The target is the hydrogenase maturation factor HypA.

Target sequence: MHEAAVAENIIDAVIAQAPKKGGRVIRVVISCGQMNAVNDEAMEFAFDAAAEGTICKGAKLKIKHIPLKAKCKLCGKKFNYDLYDPCCPKCAKSDFEIGEDAPLLLEEIEFEEKR

Starting minibinder: PREAERLLEEFIRAGGEREAAKEVFRIFKEEAERRIREMKRLGLDTSVAEQRLSDFEEMMEHGLKADAKPSLQIVLTMLLMLLEDMDDEIRKAQ

Structure prediction before any mutation:
Amino acid sequence: MHEAAVAENIIDAVIAQAPKKGGRVIRVVISCGQMNAVNDEAMEFAFDAAAEGTICKGAKLKIKHIPLKAKCKLCGKKFNYDLYDPCCPKCAKSDFEIGEDAPLLLEEIEFEEKR
Amino acid sequence: PREAERLLEEFIRAGGEREAAKEVFRIFKEEAERRIREMKRLGLDTSVAEQRLSDFEEMMEHGLKADAKPSLQIVLTMLLMLLEDMDDEIRKAQ
């Protein structure tokens, strides 16, 4: 599935950014929008599998889900668009502009500090 | 894949009306179900795809009820992306 390919790309990107002095990766943070959303359980499973045998083994994966942004054409209210309740929260109309969906991004890599 | 992309483009070009959205969704759902059966035949895990299809059906129901044209287009686009993901998995398994 989509998550397996994403996990491999994330691990490759993390390894490419790793400092030469080494150190294990303890935490990775990614973000994604609604249209490129990952299933949390599938993503965590794929990440753990792809991390085996790398400096990412045992690292914690955090996934941020970025909501779609909308603006009501009638009242101008800006809000987070909910596909399960696609109405303006102020005027209850369904005539709005939808902003761009967030891309899938590797946001943070936390390396173990040795002291 | 090509036919599904063409159908979505025509739906958007025609104005994205709710009755057309119902028909496009019906077609895409049948295509998704066909791919899920093929994935099962190949021994692939289908649980994520089945959950996504169920979610898209619920989202489509809400979008149709509210007559929210942007929602209809978004859900159909995500379902098309799911079809493409399943096609990729099937291709890699063969």

Nothing here has been measured in a lab: all structures and effects on binding are a model's predictions.

What happens when the binder takes on Gln51Glu/His62Lys/Glu89Asp?

Prediction: This mutant outperforms the starting design in silico. Glu51 hydrogen bonds to target Asn39, whereas the glutamine had no lasting partner. Lys62 gives up histidine's bond to the backbone of target Tyr84 but rests against both Tyr84 and Pro86. Asp89 still touches target Met1 without bonding to its backbone, and binder Asp85 gains packing and a backbone hydrogen bond with target His2. No single change can be credited, and all three carry forward.

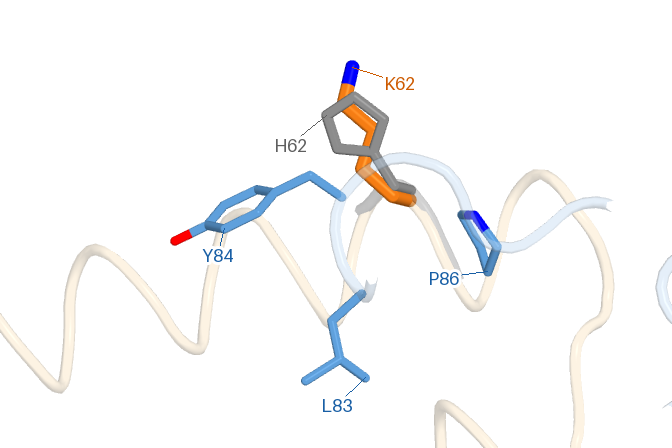
His62Lys beside target Leu83, Tyr84 and Pro86, with the old side chain in gray, the new one in orange and target residues in blue. These views use one predicted model apiece and draw its polar contacts as dashes; the text follows the consensus of the predictions, so the two can differ.

How does Met86Leu, in the binder's fourth helix, compare?

Prediction: It is level with the best design so far and is not kept. Neither side chain has a steady contact with HypA. Binder Asp85 loses its bond to target His2, and binder Asp89 its packing with target Met1, at no evident cost.

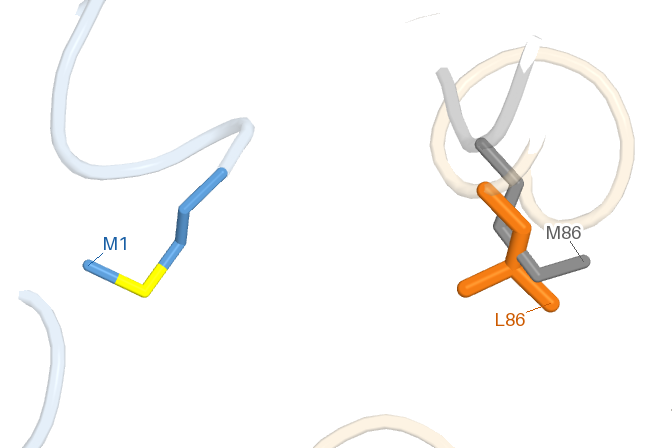
Met86Leu, shown with target Met1.

What does Arg52Lys/Pro70Ala do?

Prediction: The modelled interaction gets stronger, and both changes stay. In the third helix, Lys52 preserves arginine's salt bridge to target Glu3 and hydrogen bond to the backbone of target Ala37. Ala70 sits against target Ile98, as proline did. Binder Val48 now meets target Ala42, while binder Asp89 stops packing against target Met1. Such similar contacts leave the gain largely unexplained.

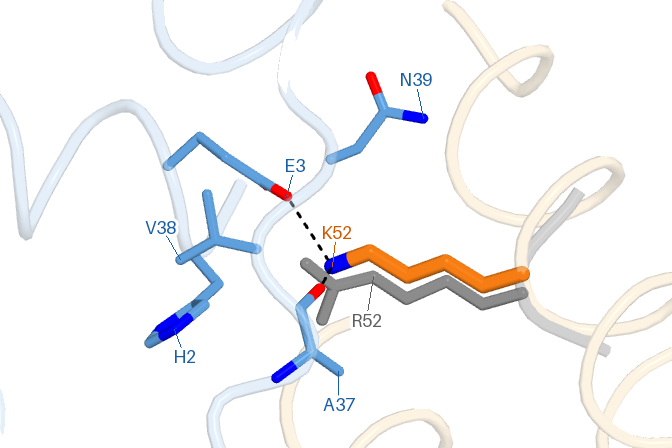
Arg52Lys among target His2, Glu3, Ala37, Val38 and Asn39.

Does it matter if Asp85Leu turns an acid in the fourth helix hydrophobic?

Prediction: The mutant is a poorer predicted binder, so Asp85 stays. Aspartate touches target Met1 and His2 and hydrogen bonds to the His2 backbone; leucine keeps only the His2 packing. Other losses include the salt bridge from binder Lys52 to target Glu3. A carboxylate probably suits the polar backbone at HypA's N-terminus better than a hydrocarbon does.

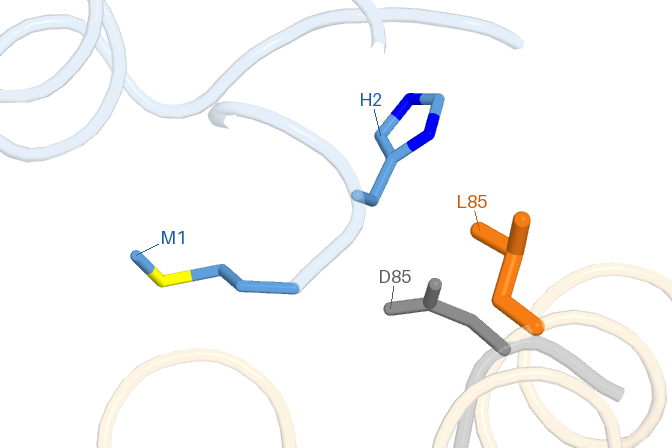
Asp85Leu next to target Met1 and His2.

What about Arg18Lys/Asp45Pro, in the binder's second helix and a loop?

Prediction: Modelled binding is essentially unchanged, and the pair is set aside. Neither position engages HypA before or after, although binder Ser71 loses its packing against target Tyr81.

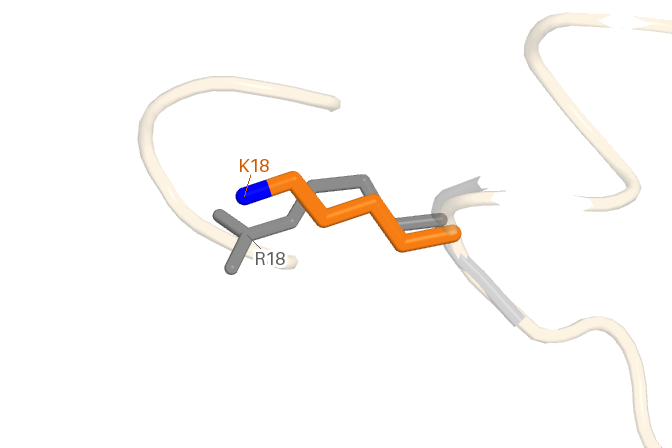
Arg18Lys, with no target residue near enough to draw.

How does Lys52Arg/Met78Ser fare?

Prediction: It comes out far behind in the prediction and is dropped. Arg52 retains the links to target Glu3 and Ala37, but small, polar Ser78 only grazes target Met35, which methionine lay against. The contact between binder Val48 and target Ala42 also goes, as does the bond from binder Asp85 to target His2. Lost hydrophobic packing at 78 may contribute, though neither change is tested alone.

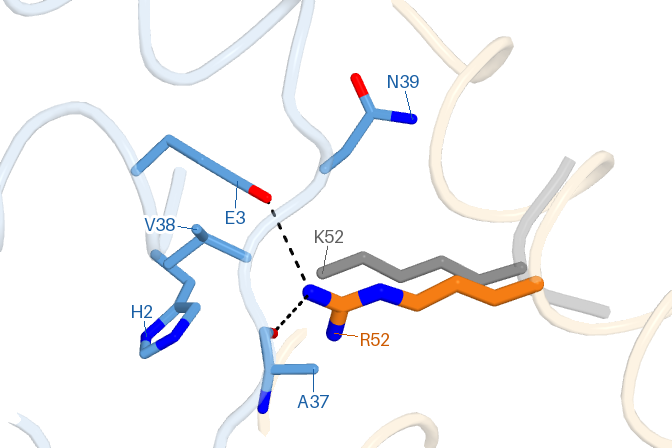
Lys52Arg with target His2, Glu3, Ala37, Val38 and Asn39.

What comes of Met59Leu/Gly63Tyr/Asp67His, in the third helix and the following loop?

Prediction: The modelled interaction gets much weaker, and none of the changes is kept. Leu59 holds target Tyr84 but loses Leu83, and His67 lacks aspartate's faint contact with target Ser94. Where glycine only brushed target Pro86, Tyr63 leans on it and bonds to the Leu83 backbone. Despite this and other new contacts, binder Val48 and Glu51 lose their links around target Asn39, perhaps because the bulky ring shifts the helix.

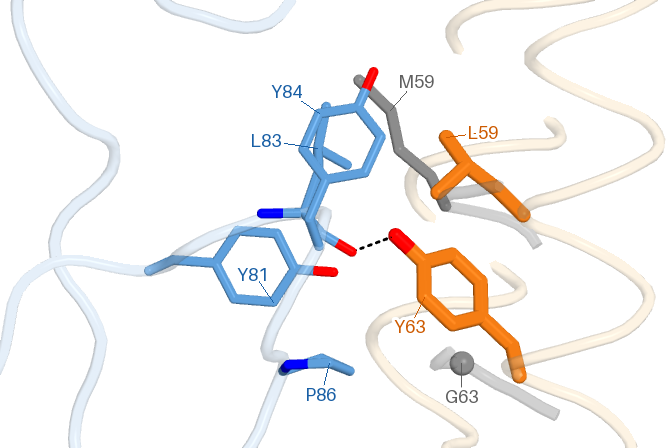
Met59Leu and Gly63Tyr near target Tyr81, Leu83, Tyr84 and Pro86.

Where does Ala66Thr/Ala68Glu/Asp89His land?

Prediction: It is a far poorer predicted binder and is discarded. Beforehand, the backbone of binder Ala66 bonds to target Ser94, Ala68 nestles against target Pro86, and Asp89 bonds to the backbone of target Met1. The mutant cannot be placed reliably on HypA, so its contacts are unknown. Crowding where the alanines sat is only a guess.

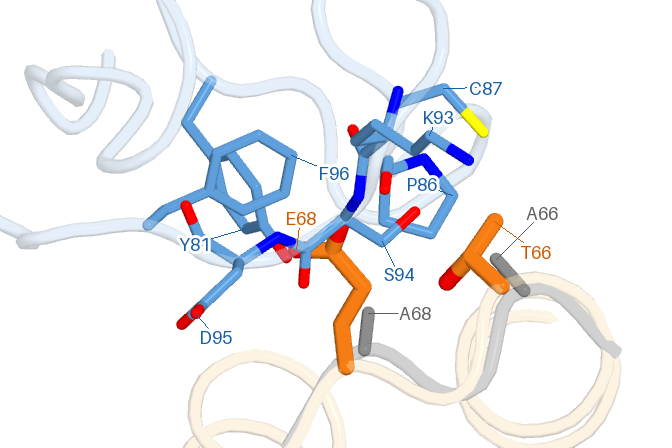
Ala68Glu and Ala66Thr, overlaid on the earlier design's pose, with target Tyr81, Pro86, Cys87, Lys93, Ser94, Asp95 and Phe96.

What is the effect of Glu58Arg/Lys62His in the third helix?

Prediction: The pair underperforms in silico and is left out. Position 58 touches target Tyr84 either way. His62 keeps lysine's contacts with target Tyr84 and Pro86 and adds a bond to the Tyr84 backbone, while binder Lys52 loses its bond to target Ala37. That exchange does not clearly explain the decline.

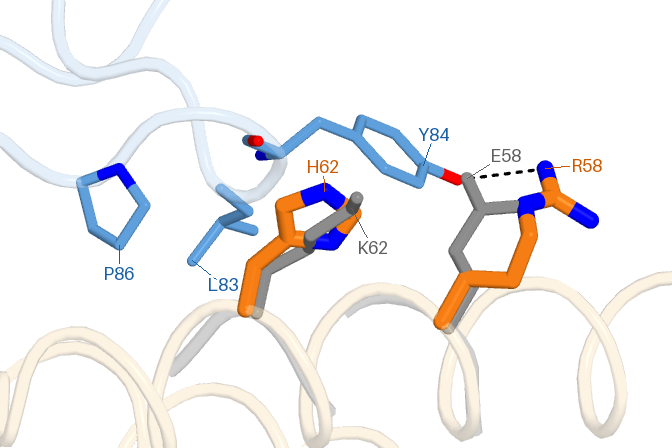
Lys62His and Glu58Arg beside target Leu83, Tyr84 and Pro86.

Does the negative charge from Gln73Glu make a difference?

Prediction: The computed result is about the same, so Gln73 remains. Neither the amide nor the acid at this fourth-helix position finds a lasting partner on HypA.

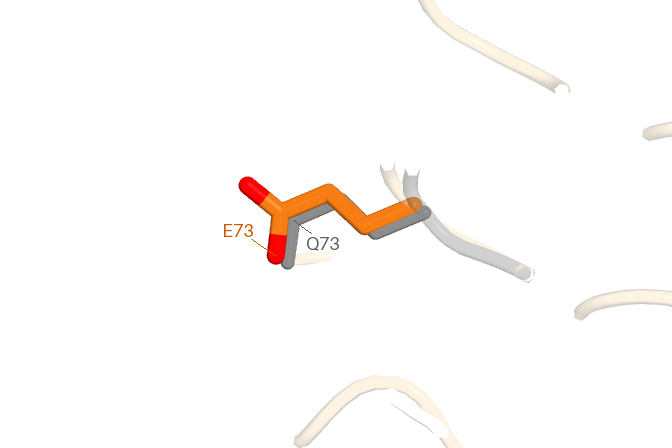
Gln73Glu, with no target residue within drawing range.

How about Lys69Tyr, at the start of the fourth helix?

Prediction: This change is predicted to destabilize the complex and is not adopted. Both side chains merely skim target Ser94, yet binder Val48 loses target Ala42, binder Lys52 its bond to target Ala37, and binder Lys62 its contact with target Pro86. The effect appears indirect, possibly through how the binder is seated.

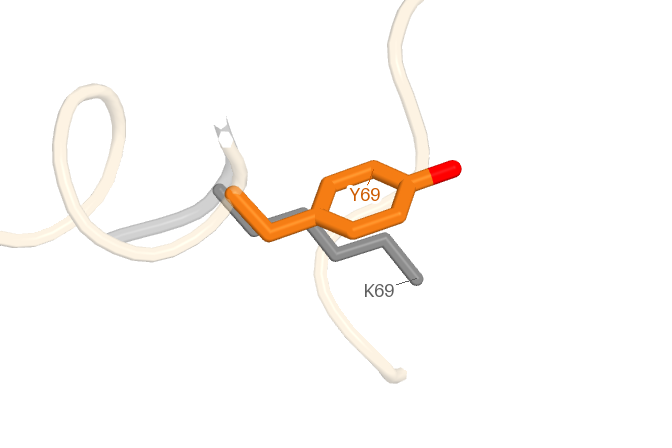
Lys69Tyr, with no target residue close enough to show.

What follows from Lys52Tyr/Ala70Phe/Asp85Ile?

Prediction: The mutant underperforms in silico by a wide margin and is dropped. Tyr52 bonds to the backbone of target Asn39 but lacks lysine's links to target Glu3 and Ala37. Phe70 keeps the contact with target Ile98, while binder Ile74 loses it. Ile85 gives up target His2 and scarcely reaches Met1. Removing two charged anchors plausibly hurts, but the three effects cannot be separated.

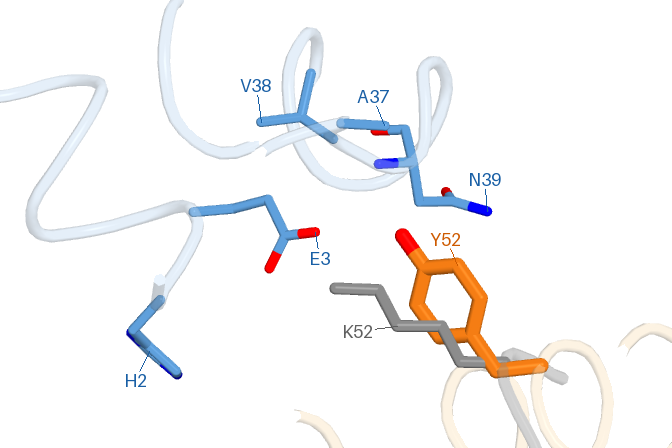
Lys52Tyr among target His2, Glu3, Ala37, Val38 and Asn39.

What does Leu72Phe do in the fourth helix?

Prediction: It comes out ahead in the prediction and becomes the best design so far. Neither residue steadily touches HypA. Target Tyr81 now packs against binder Ile74 instead of binder Ser71, and binder Val48 loses target Asn39. The ring may adjust the binder's own packing, but direct contacts do not explain the gain.

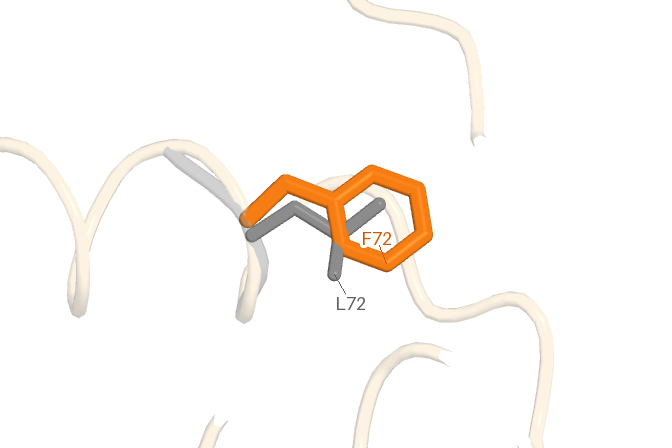
Leu72Phe, with no target residue near enough to appear.

How does the interface respond to Ile74Leu?

Prediction: Modelled binding holds steady, and Ile74 is retained. From the fourth helix, isoleucine meets a hydrophobic patch of target Met35, Leu68, Tyr81, Leu83 and Ile98. Leucine reaches all but Ile98, so its similar size and greasiness seem sufficient.

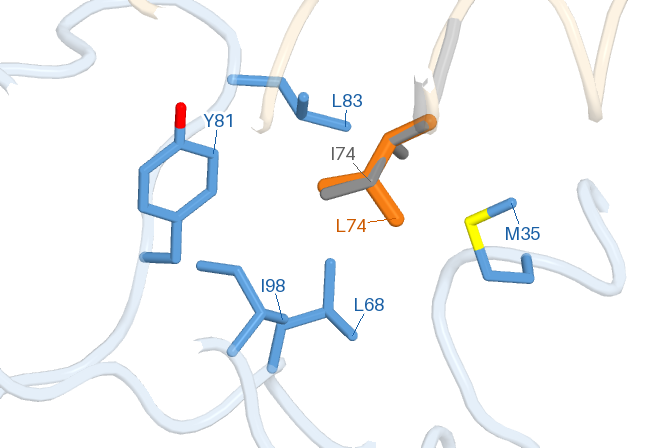
Ile74Leu with target Met35, Leu68, Tyr81, Leu83 and Ile98.

And Met78Ile, one turn along?

Prediction: It roughly ties with the best design so far, so Met78 stays. Both side chains lie against target Met35, suggesting that either hydrophobic shape will serve.

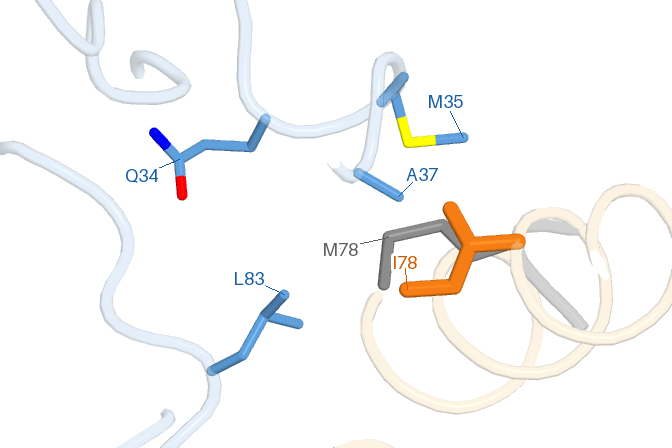
Met78Ile near target Gln34, Met35, Ala37 and Leu83.

What happens with Lys52Tyr/Lys62His/Asp89Glu?

Prediction: The modelled interaction gets weaker, and the changes are not kept. Tyr52 touches and hydrogen bonds to target Glu3, Ala37 and Asn39, but cannot form lysine's salt bridge. His62 trades target Pro86 for a bond to the Tyr84 backbone, Glu89 adds packing against target Met1, and binder Asp85 loses its bond to target His2. The added contacts may not make up for the missing charge pair, though no change is isolated.

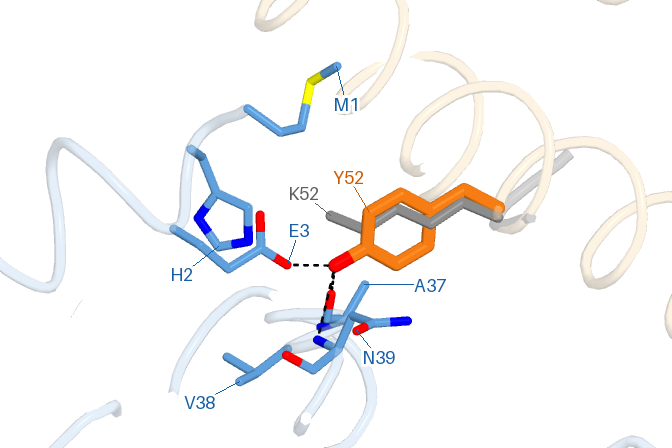
Lys52Tyr with target Met1, His2, Glu3, Ala37, Val38 and Asn39.

The best design overall carries Gln51Glu/Arg52Lys/His62Lys/Pro70Ala/Leu72Phe/Glu89Asp. It is a far better predicted binder than the start, with a confidently modelled interface.

Final minibinder: PREAERLLEEFIRAGGEREAAKEVFRIFKEEAERRIREMKRLGLDTSVAEEKLSDFEEMMEKGLKADAKASFQIVLTMLLMLLEDMDDDIRKAQ

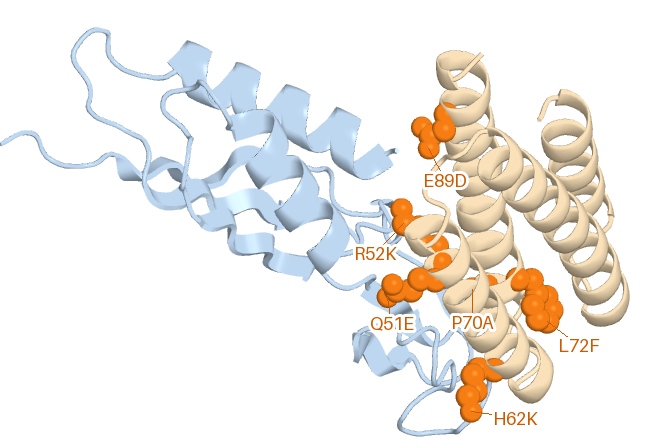
The whole final complex, with the target in pale blue, the binder in pale orange and side chains that differ from the start as orange spheres.

Against HypA, the predictions favor a hydrophobic center with polar anchors. The center needs isoleucine or leucine at binder position 74 and methionine or isoleucine at 78, both against target Met35. Nearby, binder Met59 and Lys62 cover target Leu83, Tyr84 and Pro86, with small alanines at 66, 68 and 70, while Phe72 seems to help indirectly. The anchors are a positive side chain at 52, lysine in the best design, facing target Glu3, and acids at 85 and 89 facing the target's N-terminal backbone.

The predictions argue against a hydrophobic residue at 85 or tyrosine at 69. On the weaker evidence of combined changes, they also disfavor tyrosine at 52, histidine at 62, serine at 78 and larger side chains at 63, 66, 68 and 70.